# Mutating an antibody Fv against the FAD assembly factor SdhE

Target, SdhE from Alphaproteobacteria (possibly one domain of it): MRSWRRGMKEMDLILGPFADTALAALSDADLDAYESLLSENDQDLYLWVTAVRDAPPEHVPILDTIRGSVTAMPR

Starting antibody Fv: VH: QVQLVQSGGGVVQPRRSLRLSCAASGFTFSSYEMHWVRQAPGKGLEWVAVILSGNGRKYYADSVKGRFTVSRDNSKNTLYLQMNSLRAEDTSVYYCARQRYFYDDDGYITVAFDTWGQGTLVTVSS VL: QPVLTQPPSASGSPGQRVTISCSGSSSNIGSNGVNWYQQLPGTAPKLLIYSNNKRPSGVPDRFSGSKSGTSASLAISGLQSEDEAVYYCAARDIFLPGGLVFGGGTKLTVL

Antibody residues carry H: or L: for the heavy or light chain, and target residues have no prefix. Numbering is sequential along each chain. All structures and binding effects here were computed, and none was measured.

The site combined several helices with a loop running from Ala51 to Ala55. CDR-H2 lay along that loop, CDR-H3 reached Tyr46, Leu47 and Val52, and the light chain met Glu10, Leu13, Ile14 and Val70. Each mutant was compared with the baseline, the best design up to that point.

## H:Ser31 to Thr

H:Ser31, in CDR-H1, only grazed Arg53. The mutant came out level in the prediction and was not kept. Threonine grazed Arg53 too, so its extra methyl group apparently found nothing to do.

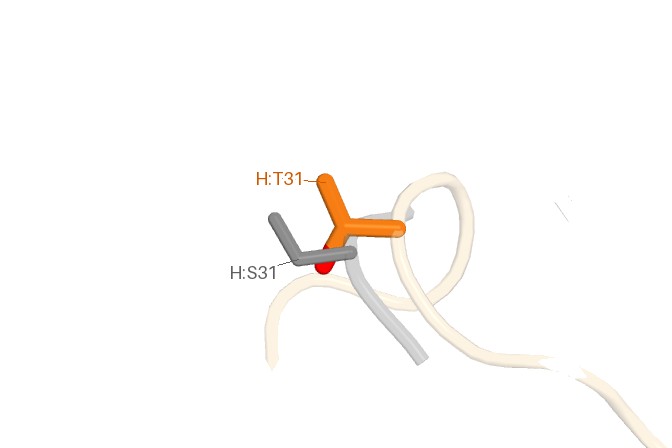
H:Ser31 to Thr, with no target residue near enough to draw; close-ups show the old side chain in gray, the new in orange and target residues in blue. The close-ups each come from a single predicted structure, whose polar contacts are dashed; only those that persist from model to model count as bonds in the text.

## H:Tyr59 to Thr

H:Tyr59, in CDR-H2, lay against Ala51 and Arg67 and hydrogen-bonded to the latter. The prediction put this mutant far behind, and the tyrosine stayed. No reliable binding pose emerged. Threonine retains a hydroxyl but was probably too short to replace the ring's packing.

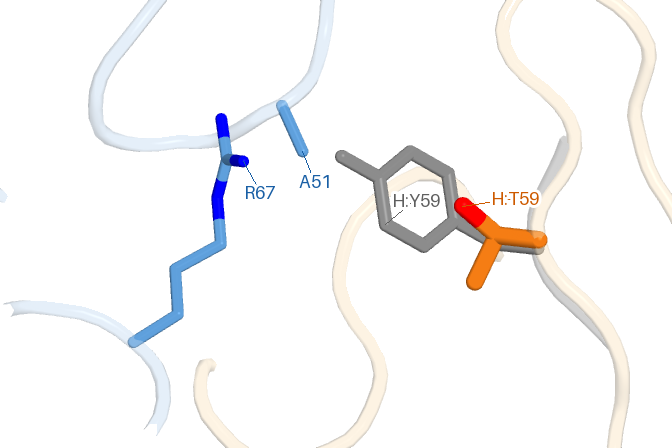
H:Tyr59 to Thr, beside Ala51 and Arg67.

## H:Tyr103 to Asp

H:Tyr103, in CDR-H3, brushed Gln43 and Leu47. Aspartate came out even in the prediction, leaving the baseline unchanged. It formed a hydrogen bond to Gln43, but contacts elsewhere with Pro57, Val52 and Thr50 disappeared, perhaps cancelling the gain.

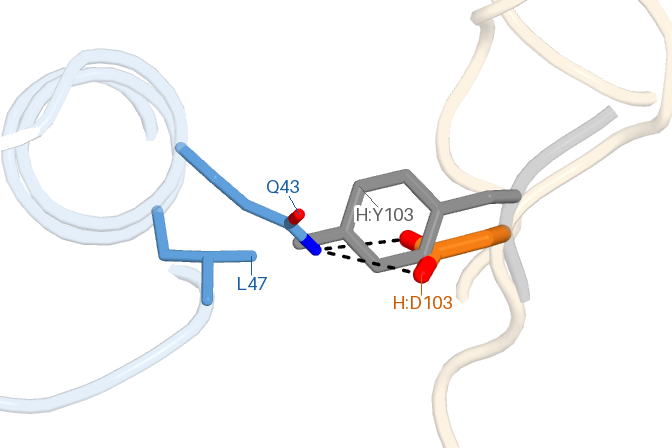
H:Tyr103 to Asp, with Gln43 and Leu47.

## L:Gly98 to Thr

L:Gly98, in CDR-L3, made slight contact with Thr50 and Ala51. Threonine fell far behind in the prediction and was discarded. The complex could not be modelled with confidence. Glycine fits tight spaces and unusual backbone angles, and a side chain may have interfered with either.

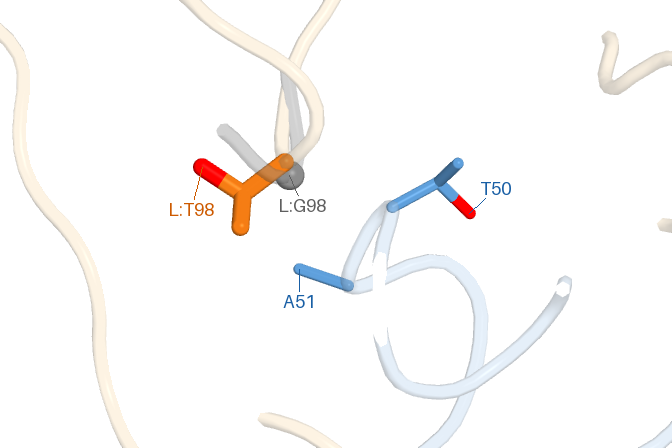
L:Gly98 to Thr, near Thr50 and Ala51.

## H:Gln99 to Ile

H:Gln99, at the base of CDR-H3, hydrogen-bonded to the backbone of Val52. This mutant came out far behind in the prediction, so glutamine remained. There was no dependable pose to inspect, but isoleucine's side chain cannot form hydrogen bonds and would likely leave that backbone group without a partner.

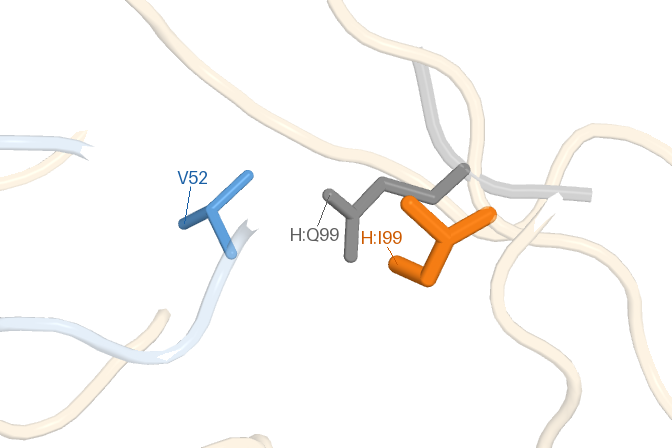
H:Gln99 to Ile, next to Val52.

## L:Pro97 to Phe

L:Pro97, in CDR-L3, only skimmed Ala51 and Arg67. Phenylalanine came out ahead in the prediction, and the mutant became the baseline. Its ring rested against Thr50, Ala51, Arg67 and Val70, probably covering surface that proline could not reach. Even arginine can support such packing through the hydrocarbon part of its side chain.

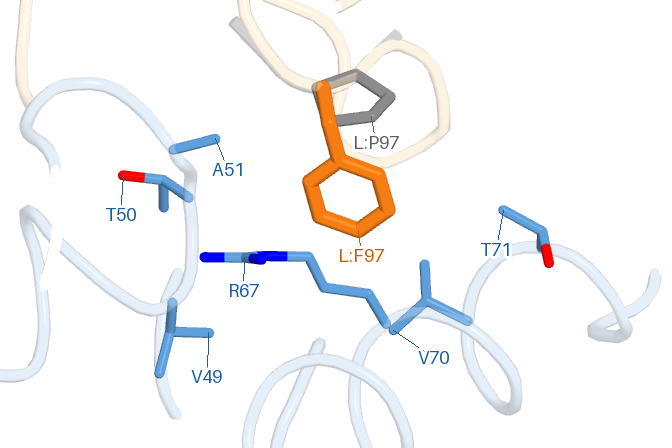
L:Pro97 to Phe, among Val49, Thr50, Ala51, Arg67, Val70 and Thr71.

## H:Tyr101 to Glu and L:Asp93 to Tyr

H:Tyr101, in CDR-H3, packed against Leu47, Val52 and Arg53, while L:Asp93, in CDR-L3, had no consistent target contact. Together the mutations came out ahead in the prediction, and both were carried forward.

H:Glu101 formed a salt bridge with Arg53, and L:Tyr93 lightly touched Glu10 and Arg75. Nearby, H:Gly54 gained a backbone hydrogen bond to Asp54, while H:Arg57 lost one and H:Tyr59 lost its bond to Arg67. Charge pairing was a plausible source of the gain, but neither mutation was tested alone.

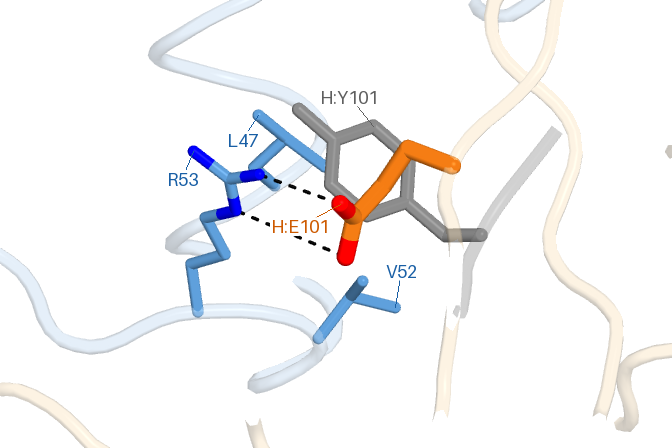
H:Tyr101 to Glu, with Leu47, Val52 and Arg53.

## L:Ser31 to Arg

L:Ser31, in CDR-L1, sat against Lys9 and Glu10. The prediction left arginine far behind, and serine was retained. The new residue contacted Met8 and Glu10 and made a backbone hydrogen bond with Glu10, but no salt bridge. H:Ile109 also lost its packing against Tyr46, suggesting that the long side chain had disturbed the wider fit.

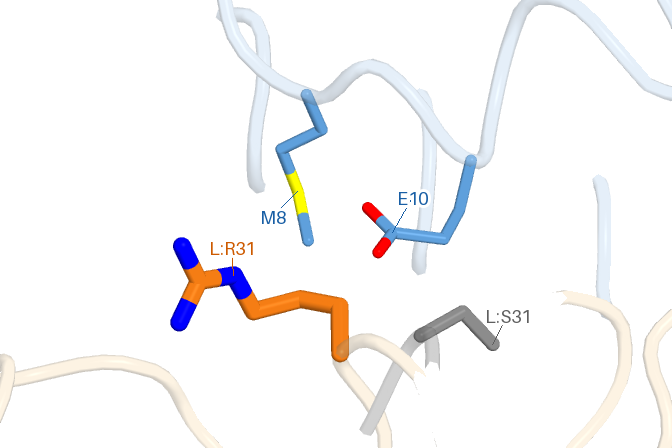
L:Ser31 to Arg, beside Met8 and Glu10.

## H:Gly56 to Asn

H:Gly56, in CDR-H2, hydrogen-bonded to Asp54 through its backbone. The mutant tied with the baseline in the prediction and was set aside. Asparagine kept that bond, which needs no particular side chain, and H:Tyr59 regained its bond to Arg67 without evident benefit.

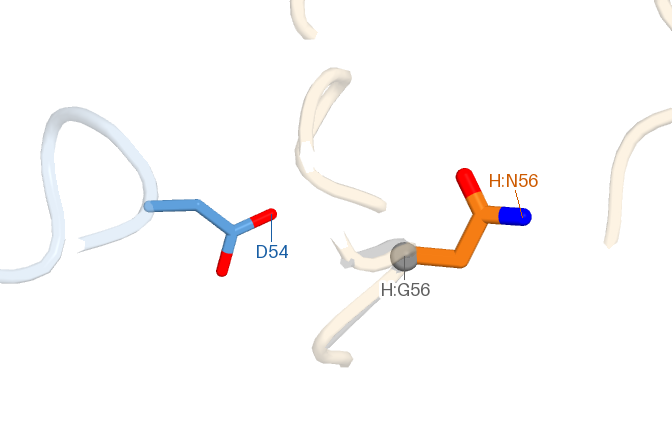
H:Gly56 to Asn, next to Asp54.

## H:Asp104 to Asn

H:Asp104, in CDR-H3, had no lasting contact with the target. Asparagine came out ahead in the prediction and joined the baseline. It made no lasting contact either, although H:Tyr103 now packed against Gln43 and H:Tyr59 bonded to Arg67. Removing a charge from a run of aspartates may have settled the loop, but the contacts gave no direct explanation.

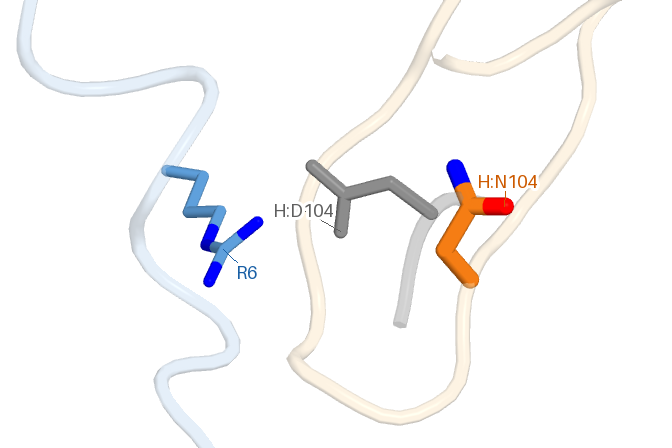
H:Asp104 to Asn, with Arg6.

## H:Asp106 to Tyr and L:Asn32 to Leu

H:Asp106, in CDR-H3, grazed Arg5 and Arg6, and L:Asn32, in CDR-L1, hydrogen-bonded to Glu10 and Tyr46. The pair came out behind in the prediction, and neither mutation was kept.

H:Tyr106 found no stable contact, while L:Leu32 traded the hydrogen bonds for packing against Tyr46 and Val52. The salt bridge from H:Glu33 to Arg53 also vanished. Lost polar contacts were a likely cost, though the blame could not be divided between the mutations.

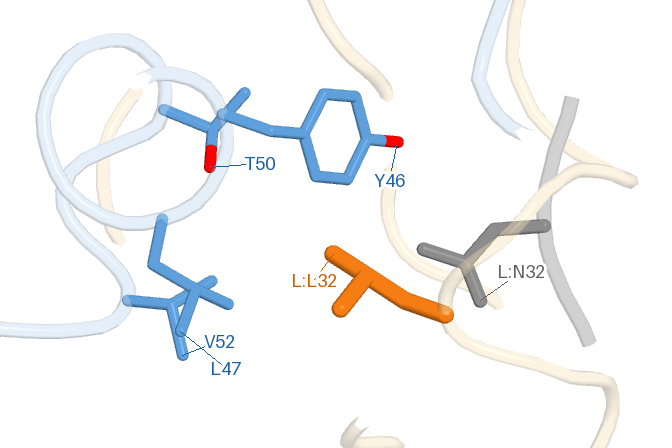
L:Asn32 to Leu, among Tyr46, Leu47, Thr50 and Val52.

## H:Ser53 to Asn

In this baseline, H:Ser53 of CDR-H2 only brushed Arg53 and Asp54. The prediction showed little difference, so serine stayed. Asparagine merely brushed Asp54, and the restored backbone bond from H:Arg57 to Asp54 apparently added little.

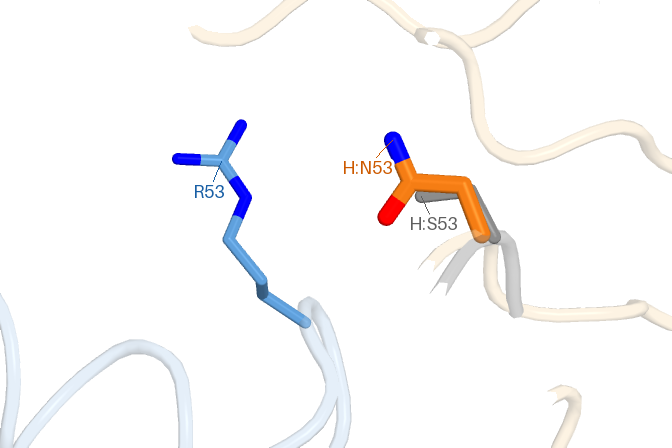
H:Ser53 to Asn, near Arg53.

## H:Ile109 to Leu

H:Ile109, in CDR-H3, nestled against Gln43, Tyr46 and Leu47. Leucine came out behind in the prediction and was dropped. It kept Tyr46 and Leu47 but lost Gln43, and the backbone bond from H:Gly107 to Gln43 went too. Since the two residues are isomers, the position of the branch probably mattered.

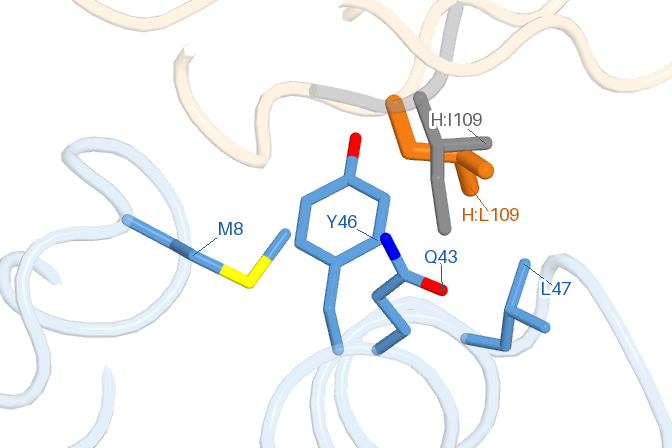
H:Ile109 to Leu, with Met8, Gln43, Tyr46 and Leu47.

## H:Asp106 to Gly

H:Asp106 lay in light contact with Arg5 and Arg6. Glycine finished level in the prediction and was not adopted. It had no persistent target contact, so the aspartate seemed to contribute little. This pointed toward L:Asn32 to Leu as the costly half of the earlier pair, although glycine is an imperfect stand-in for tyrosine.

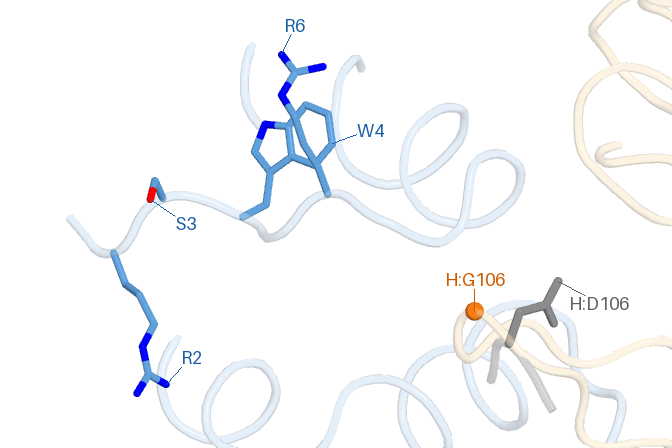
H:Asp106 to Gly, near Arg2, Ser3, Trp4 and Arg6.

## H:Gly54 to His and H:Asp105 to Glu

H:Gly54, in CDR-H2, made a backbone hydrogen bond to Asp54, while H:Asp105, in CDR-H3, did not steadily touch the target. The double mutant came out neither ahead nor behind in the prediction, and the baseline stood. Histidine kept the bond and added packing against Asp54, while glutamate remained unengaged. Losing the salt bridge from H:Glu33 to Arg53 may have offset any gain.

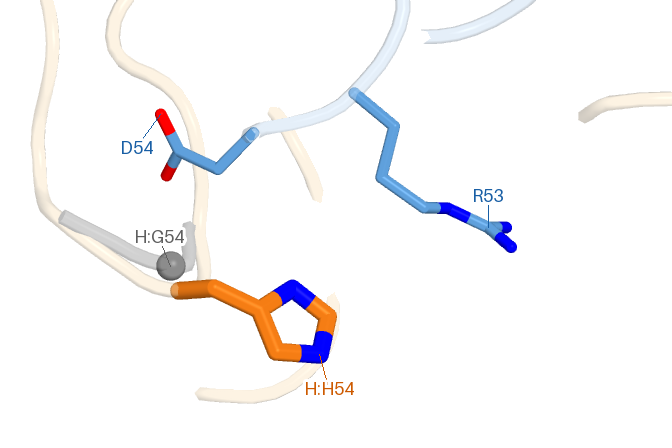
H:Gly54 to His, beside Arg53 and Asp54.

## H:Leu52 to Lys and L:Gly30 to Trp

H:Leu52, in CDR-H2, rested on Arg53 and Asp54, and L:Gly30, in CDR-L1, skimmed Lys9. In the prediction this pair came out far behind, and both mutations were discarded.

Lysine hydrogen-bonded to the backbone of Ala51 and Val52 and still touched Asp54, while tryptophan lay against Lys9 and Leu13. L:Arg92 lost its packing against Glu10 and gained Val52. Burying a charge or inserting a bulky ring could each have cost more than the new contacts returned.

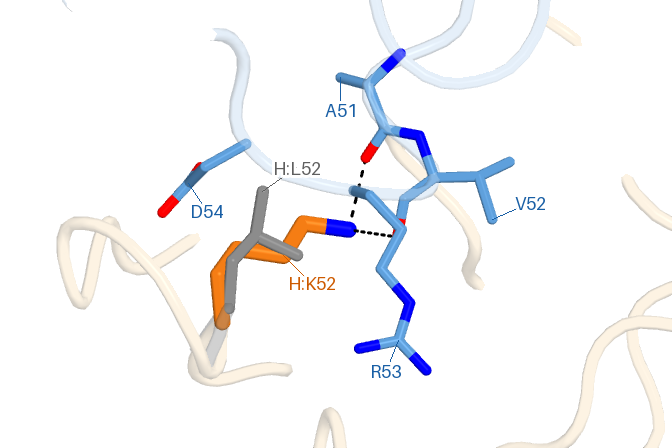
H:Leu52 to Lys, along Ala51, Val52, Arg53 and Asp54.

## L:Asn32 to Asp

L:Asn32 bridged Glu10 and Tyr46 with hydrogen bonds. Aspartate ended far behind in the prediction, so asparagine stayed. The bond to Tyr46 survived, but the bond to Glu10 and the salt bridge from H:Glu33 to Arg53 did not. Like leucine, aspartate lacks the amide that can donate a hydrogen bond to Glu10, and its charge probably added repulsion.

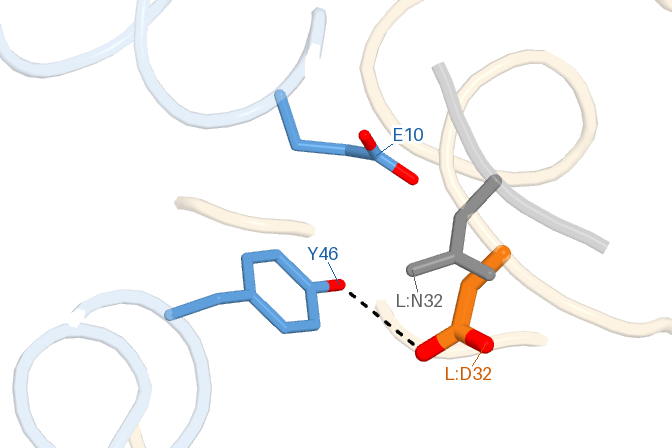
L:Asn32 to Asp, with Glu10 and Tyr46.

## L:Gly98 to Met

By this stage L:Gly98 shared a backbone-to-backbone hydrogen bond with Thr50. Methionine came out far behind in the prediction and was not kept. As with threonine, no trustworthy pose was found. That both a branched and a flexible side chain fared so poorly suggested a need for glycine itself.

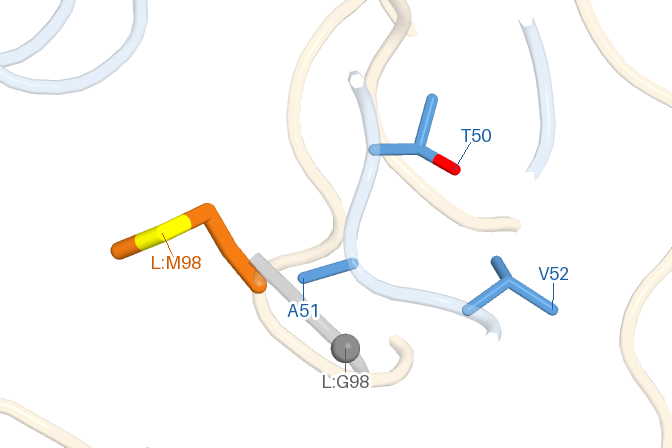
L:Gly98 to Met, near Thr50, Ala51 and Val52.

## The resulting design and its target

The best design carried L:Pro97 to Phe, H:Tyr101 to Glu, L:Asp93 to Tyr and H:Asp104 to Asn. It came out far ahead of the start in the prediction, with a confidently modelled interface.

Final sequence: VH: QVQLVQSGGGVVQPRRSLRLSCAASGFTFSSYEMHWVRQAPGKGLEWVAVILSGNGRKYYADSVKGRFTVSRDNSKNTLYLQMNSLRAEDTSVYYCARQREFYNDDGYITVAFDTWGQGTLVTVSS VL: QPVLTQPPSASGSPGQRVTISCSGSSSNIGSNGVNWYQQLPGTAPKLLIYSNNKRPSGVPDRFSGSKSGTSASLAISGLQSEDEAVYYCAARYIFLFGGLVFGGGTKLTVL

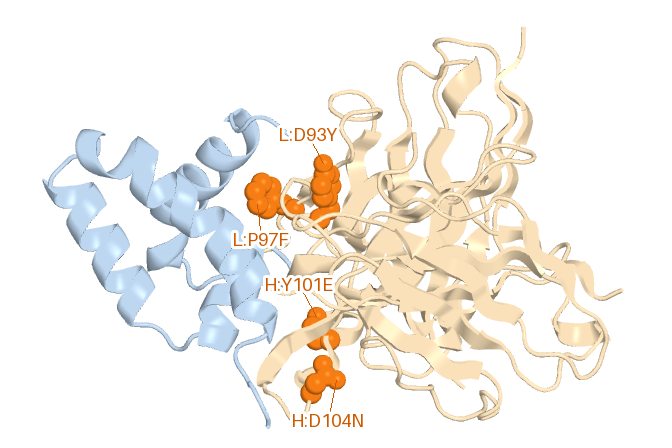
The whole final complex, with the target in pale blue, the antibody in pale orange and side chains that differ from the start as orange spheres.

The predictions favored aromatic rings around Arg67, with L:Phe97 reaching Thr50 and Val70 and H:Tyr59 reaching Ala51. They also favored the shape of H:Ile109 against Gln43, Tyr46 and Leu47. L:Ile94 and L:Phe95 added nonpolar packing but were never varied.

Among polar groups, they favored amides at H:Gln99, for the Val52 backbone, and at L:Asn32, for Glu10 and Tyr46. Neutral H:Asn104 was preferred to aspartate for unclear reasons. The modelled salt bridges joined H:Glu33 and H:Glu101 to Arg53, H:Arg57 to Asp64 and L:Arg92 to Glu10, though none was tested in isolation. Lightly engaged sites such as H:Ser31 and H:Ser53 tolerated the changes tried.

The predictions argued against a side chain at L:Gly98, arginine at L:Ser31, an acid facing Glu10, and the combination of H:Lys52 with L:Trp30. Added bulk was favored where it appeared to fill open surface, as at L:Phe97, while leaving the surrounding polar contacts in place.